Student: Which surface of the target, a DUF3806 domain-containing protein from Hymenobacteraceae, does this 84-residue minibinder cover?

Target: MAETKDKEAIQQLYNKVLPSLAERAYKHLTDVVALFDDFRLEKVVDTWTKDKNAASENEISLENGNVSQIGLQLQLLGFQRPGANAFDLYKDLVFKLEYSSYTVGPDRTITWLEKPYYYQWSNQELEDLAVQWTEEVIDDLTRQLQSLK

Starting binder: SPFNPEERERGLAIYGEILADEYAVAIENGVEPEEAKIIASIMGRRFFSRDPYLKKLSEEEREEFTKELMERMLKRYEERKRAQ

The two are predicted to dock like this:
Amino acid sequence: MAETKDKEAIQQLYNKVLPSLAERAYKHLTDVVALFDDFRLEKVVDTWTKDKNAASENEISLENGNVSQIGLQLQLLGFQRPGANAFDLYKDLVFKLEYSSYTVGPDRTITWLEKPYYYQWSNQELEDLAVQWTEEVIDDLTRQLQSLK
Amino acid sequence: SPFNPEERERGLAIYGEILADEYAVAIENGVEPEEAKIIASIMGRRFFSRDPYLKKLSEEEREEFTKELMERMLKRYEERKRAQ
């Protein structure tokens, strides 16, 4: 049986998969977070981009099952170093919600993974993705420190 | 033991140089030396997922490698400074 995007599938991702990834990612970022004044790690829903497969007149929401993107957003605010300009880091984890599957990546253009709806993520898969995503954060930090030079 | 001394030294040498560069940048930007070591250790976590030998290491082995890597980084940093 082919499973397609529906409200329950999106809510499973939003209420179960994303919180697990956020929790795992945070555990890998505690030392990085300590380098900044403030941090925010949140689930996000794109309520601005119309799902091309959804009814056009409905409000875009999780409840209507017509969102095209959900994910995580990390904000690390105010890098604290004497004598250096403060900077911020922003990092997304993007779930593009297509009709018969979804993709996961660091932005809308790059695909790391593709999964059918209702796929049961193993603990190792969740951990591997959290590690991959937090490595992107560390790469961004490294680039920022190199650019201040 | 599953350890390969040649691959271990290769990793220490290559990544020690890379981290010494990154450590020097942090110091130039006013980061305190102890904090710069913490940042370098964080940066070095990339190597454990990307290097064929290092990705095989257990958590305990990674911790020991990281300790030696930080020592190598500092040694290389000081040697480079002295050569200037």

Tutor: A mostly helical face, where the target's nonpolar Val32, Leu35, Ile138 and Leu145 lie beside acidic Asp31, Glu135 and Asp139 and a loop carrying Arg81. The binder meets it mainly with its second helix. All structures and binding effects here are computed, not measured. Each candidate is compared with the template, the best design so far.

Student: Would Val31Phe be worth keeping for binding purposes?

Tutor: Not especially; predicted binding barely changes. In the binder's loop, valine touches target Arg81, while phenylalanine also reaches Phe79 and Pro82. Binder Ile39 loses target Leu35, perhaps offsetting that gain. Valine stays.

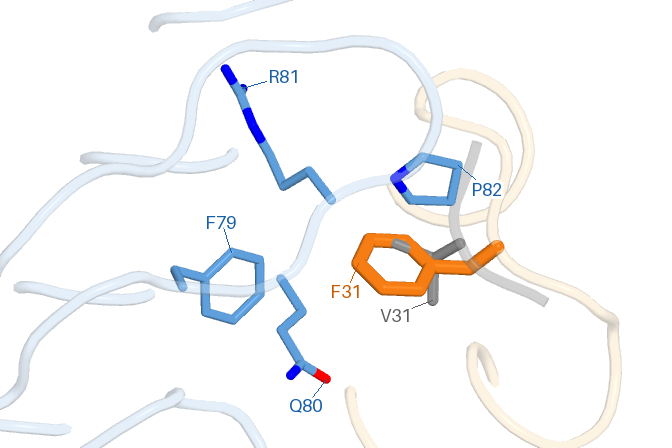
Val31Phe beside target Phe79, Gln80, Arg81 and Pro82, with the old side chain gray, the new one orange and target residues blue. Only one of the repeated predictions is pictured each time, with dashes for its possible hydrogen bonds; the text follows the consensus of the predictions, so the two can differ.

Student: Is the Gly30Asn candidate a poorer binder than the template?

Tutor: No, it is predicted to be equivalent, so glycine stays. This loop position only grazes the target either way: glycine at Pro82, asparagine at Arg81 too.

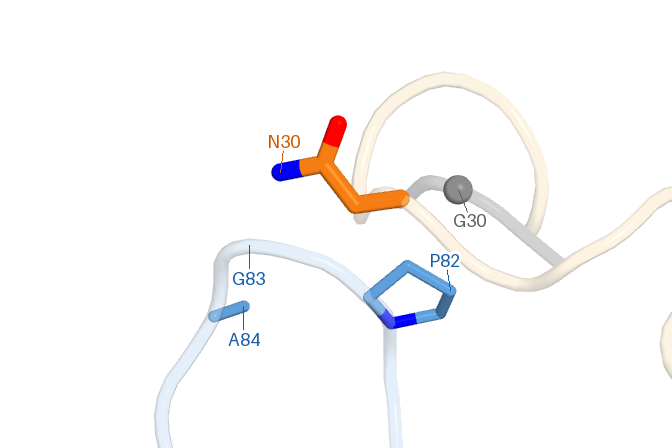
Gly30Asn near target Pro82, Gly83 and Ala84.

Student: Is it true that Ser41Lys would leave binding unaffected?

Tutor: Yes, essentially, in the model. Neither side chain at this second-helix position makes lasting contact with the target, and the template stands.

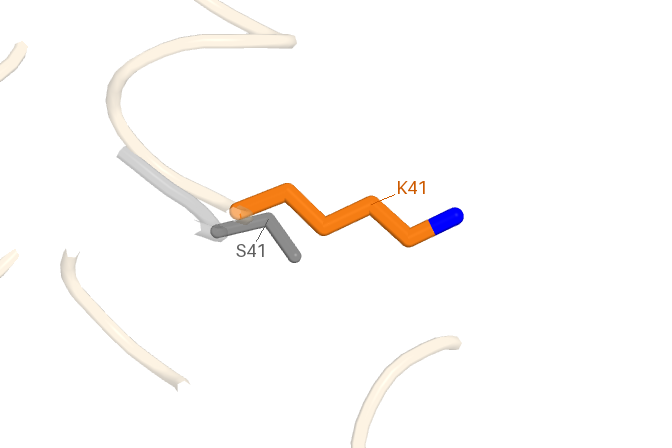
Ser41Lys, with no target residue near enough to draw.

Student: Does Val25Thr do anything to binding at all?

Tutor: Yes, it weakens predicted binding. Valine, on the first helix, rests against target Lys149, whereas the threonine candidate cannot be placed reliably. Swapping a methyl for a hydroxyl probably spoils a nonpolar contact with lysine's carbon chain.

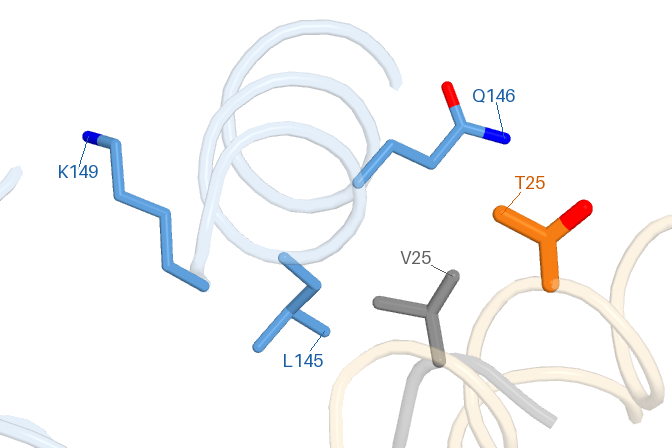
Val25Thr near target Leu145, Gln146 and Lys149.

Student: Is Arg46Gln harmful or helpful?

Tutor: Harmful, the prediction suggests. This second-helix arginine lies against target Ile138 and forms a salt bridge with Asp139. Shorter, neutral glutamine cannot make that bridge, and no dependable bound arrangement emerges.

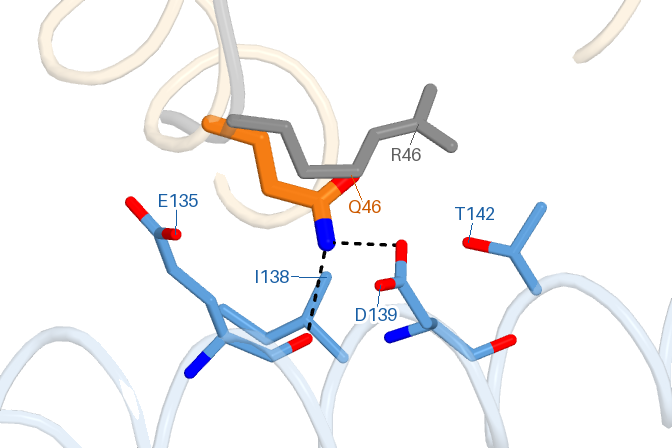
Arg46Gln near target Glu135, Ile138, Asp139 and Thr142.

Student: If Val31Glu were adopted, would it be worth keeping?

Tutor: Yes, predicted binding improves, and this becomes the template. Where valine simply touches target Arg81, glutamate forms a salt bridge and also meets Pro82, so complementary charge plausibly helps. Elsewhere, binder Glu22 gains a hydrogen bond to target Gln146, while binder Ser49 loses its bond to target Glu135.

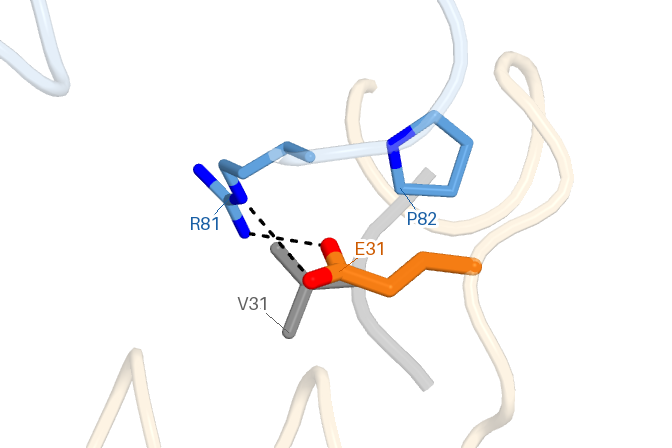
Val31Glu beside target Arg81 and Pro82.

Student: Does Ile39Trp make a poorer binder than the template?

Tutor: Yes, a far poorer one by prediction. Isoleucine, on the second helix, leans on target Arg81; with tryptophan, the binder's placement is uncertain. The double ring may be too bulky.

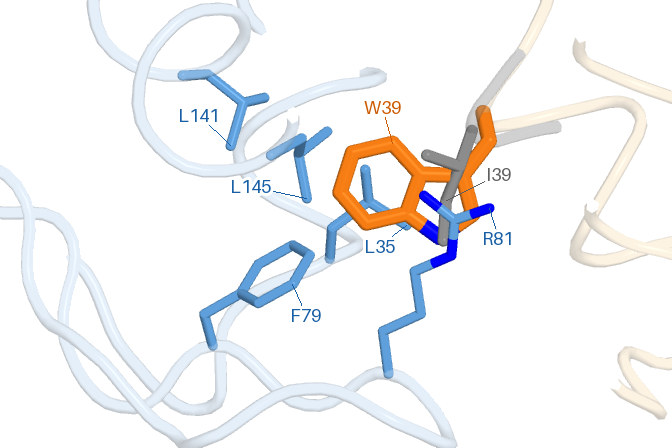
Ile39Trp near target Leu35, Phe79, Arg81, Leu141 and Leu145.

Student: Would Ile39Arg leave binding unaffected?

Tutor: No, computed binding drops sharply, again without a reliable complex. Arginine would bring positive charge near target Arg81, but tryptophan also fares badly, suggesting that this spot needs something compact as well as nonpolar.

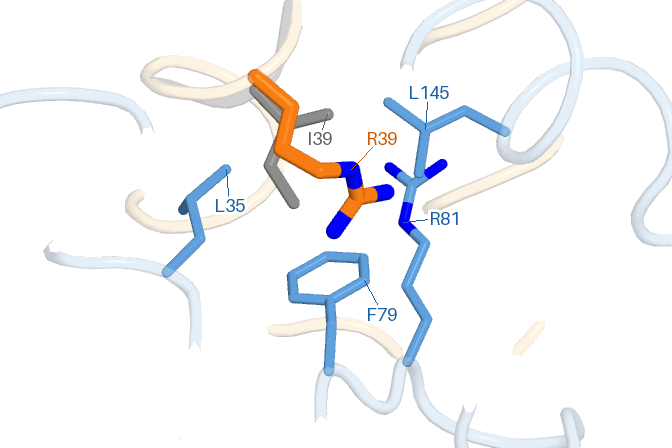
Ile39Arg laid onto the template's pose, near target Leu35, Phe79, Arg81 and Leu145.

Student: Does Ser49Glu do anything to binding?

Tutor: Yes, it greatly weakens modelled binding. Serine, on the second helix, sits against target Glu135, and the glutamate candidate has no convincing placement. Repulsion from that acidic patch is a likely cause, though added bulk could contribute.

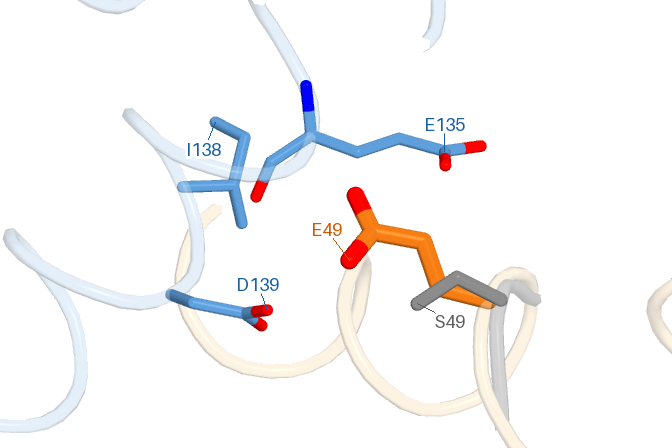
Ser49Glu laid onto the template's pose, near target Glu135, Ile138 and Asp139.

Student: Is Glu35Arg harmful or helpful?

Tutor: Helpful, by prediction, and it joins the template. Glutamate at this second-helix position has no steady partner. Arginine lies against target Leu35 and hydrogen-bonds to the backbones of target Leu35 and Gln80, which probably explains the gain. Binder Ile38 also picks up target Leu35, although binder Glu31 loses its salt bridge.

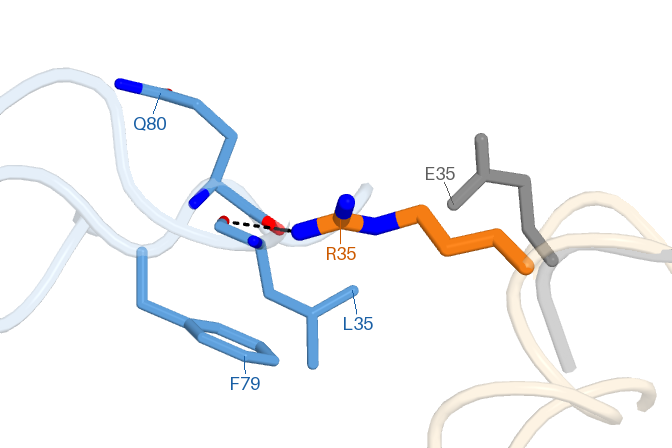
Glu35Arg near target Leu35, Phe79 and Gln80.

Student: Would Glu31Phe be worth adopting?

Tutor: No, predicted binding declines steeply. Glutamate touches target Pro82; phenylalanine adds target Phe79 and Arg81, while binder Ile39 loses its own contact with that Phe79. These contacts hardly explain so large a drop, though glutamate may still attract target Arg81 from a distance. Phenylalanine only matches valine earlier, so covering more surface seems to earn little here.

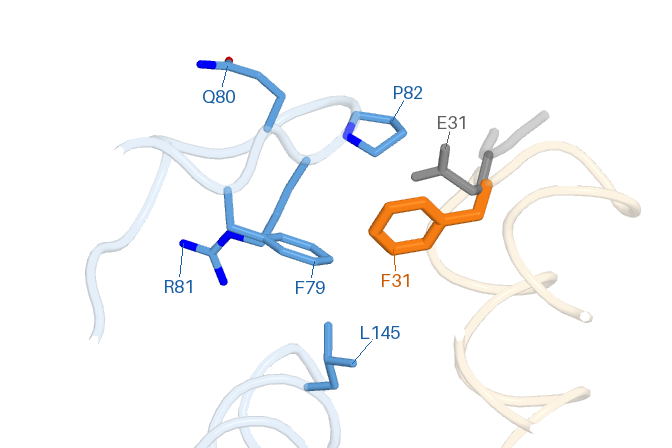
Glu31Phe near target Phe79, Gln80, Arg81, Pro82 and Leu145.

Student: Is the Ile42Val candidate a poorer binder than the template?

Tutor: No, it is predicted to be better, and becomes the template. Valine keeps target Asp31, Val32 and Leu35 but gives up Ile138. Further along the second helix, binder Arg45 and Ser49 now settle against target Asp31 and Glu135, respectively. The smaller side chain may let the helix seat more snugly.

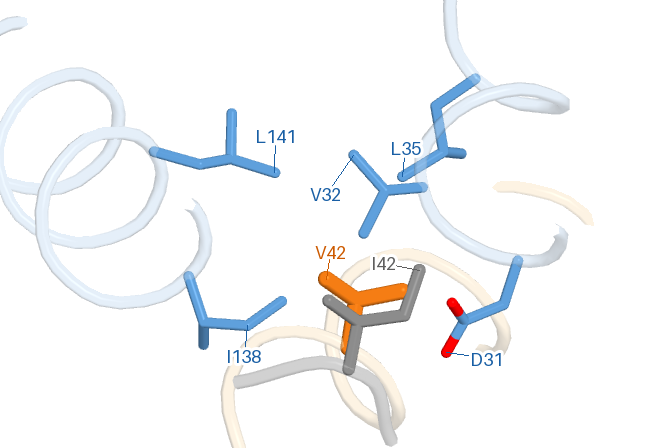
Ile42Val among target Asp31, Val32, Leu35, Ile138 and Leu141.

Student: Is it true that Arg46Glu would leave binding unaffected?

Tutor: No, binding is expected to drop. In this template, arginine rests on target Thr142. Glutamate keeps that contact but puts negative charge near target Asp139, which probably repels it. Binder Arg45 and Ser49 also lose their new packing.

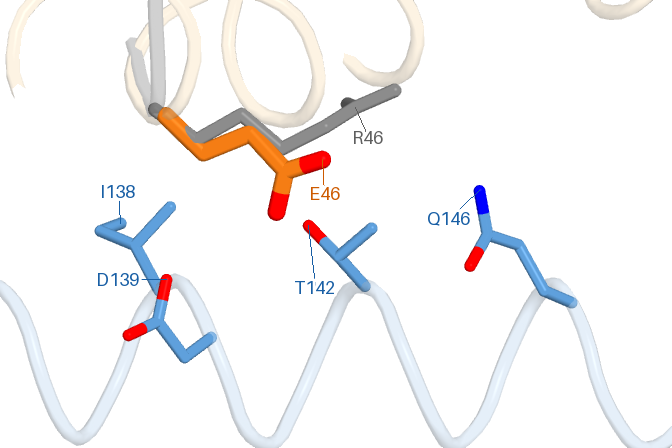
Arg46Glu near target Ile138, Asp139, Thr142 and Gln146.

Student: Does Arg35Met change binding at all?

Tutor: Yes, it weakens predicted binding severely. Methionine still touches target Leu35 but cannot donate arginine's hydrogen bonds to the target backbone, and binder Ile39 loses target Leu35 and Phe79. Binder Glu31 regains its salt bridge without rescuing the candidate, which suggests those hydrogen bonds matter more.

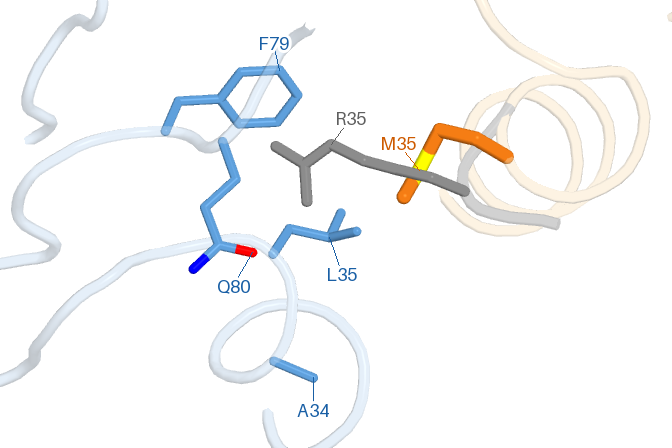
Arg35Met near target Ala34, Leu35, Phe79 and Gln80.

Student: Is Met43Ser harmful or helpful?

Tutor: Harmful, going by the model. Methionine reaches from the second helix to target Thr142 and Leu145, whereas serine merely brushes Thr142. A short, polar side chain presumably leaves that surface poorly covered.

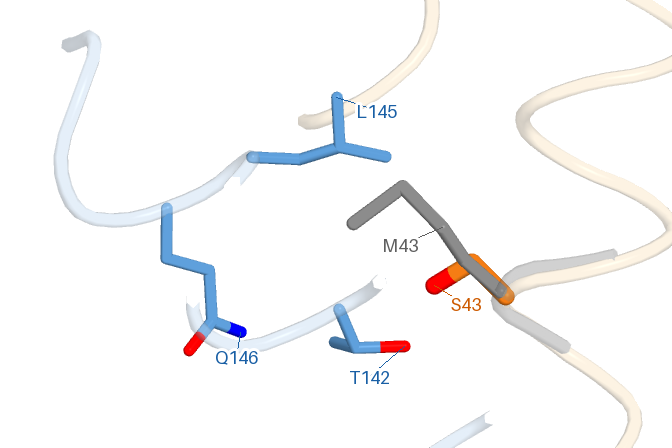
Met43Ser near target Thr142, Leu145 and Gln146.

Student: If Arg46Lys were adopted, would it be worth keeping?

Tutor: No, predicted binding falls greatly. Lysine scarcely reaches target Thr142, where arginine rests, and other contacts slip, including binder Val42's with target Leu35. Since glutamine, glutamate and lysine all lose, arginine's reach and broad, flat tip seem to matter beyond its charge.

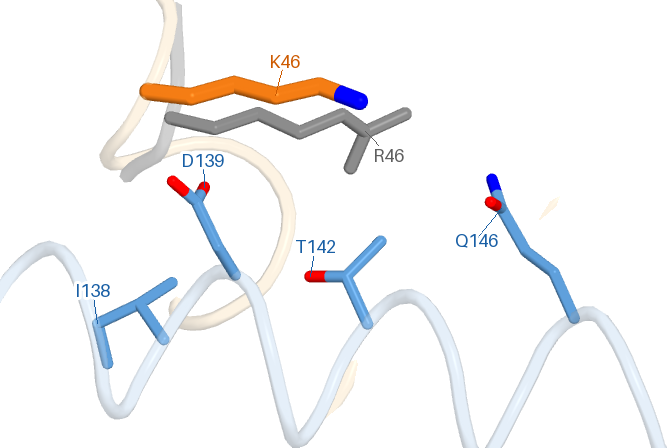
Arg46Lys near target Ile138, Asp139, Thr142 and Gln146.

Student: Which design comes out best overall?

Tutor: Val31Glu/Glu35Arg/Ile42Val, which has a confidently modelled interface and is predicted to bind far better than the start.

Its sequence: SPFNPEERERGLAIYGEILADEYAVAIENGEEPERAKIIASVMGRRFFSRDPYLKKLSEEEREEFTKELMERMLKRYEERKRAQ

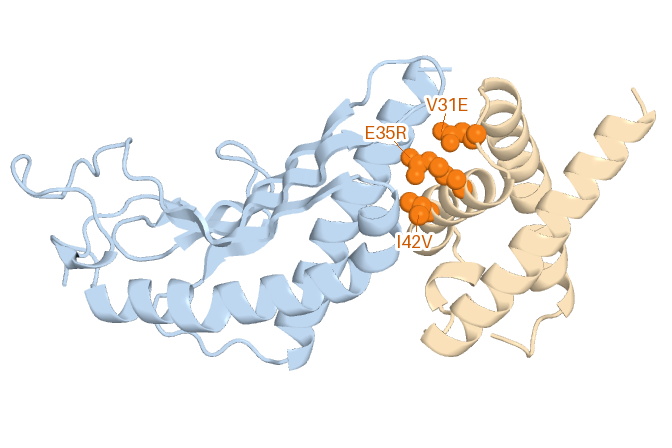
The final complex, with the target pale blue, the binder pale orange and side chains that differ from the start as orange spheres.

Student: So what does this target want from a binder?

Tutor: The predictions favor a helix with a closely fitted nonpolar center: Ile39 against target Leu35 and Phe79, small Val42 against target Val32 and Leu35, and long Met43 against target Thr142 and Leu145. Around that center, they favor binder Arg35 for hydrogen bonds to the target backbone, arginine specifically at 46, acidic Glu31 near the target's Arg81 loop, and nonpolar Val25. Binder Arg45 and Arg50 form salt bridges with target Asp31 and Asp139, respectively, though no substitution tests them.

The substitutions at binder positions 30 and 41 make little predicted difference. The predictions argue against bulky or positive side chains at 39, acids at 46 or 49, polar replacements at 25 or 43, and trading Glu31 or Arg35 for nonpolar contact alone.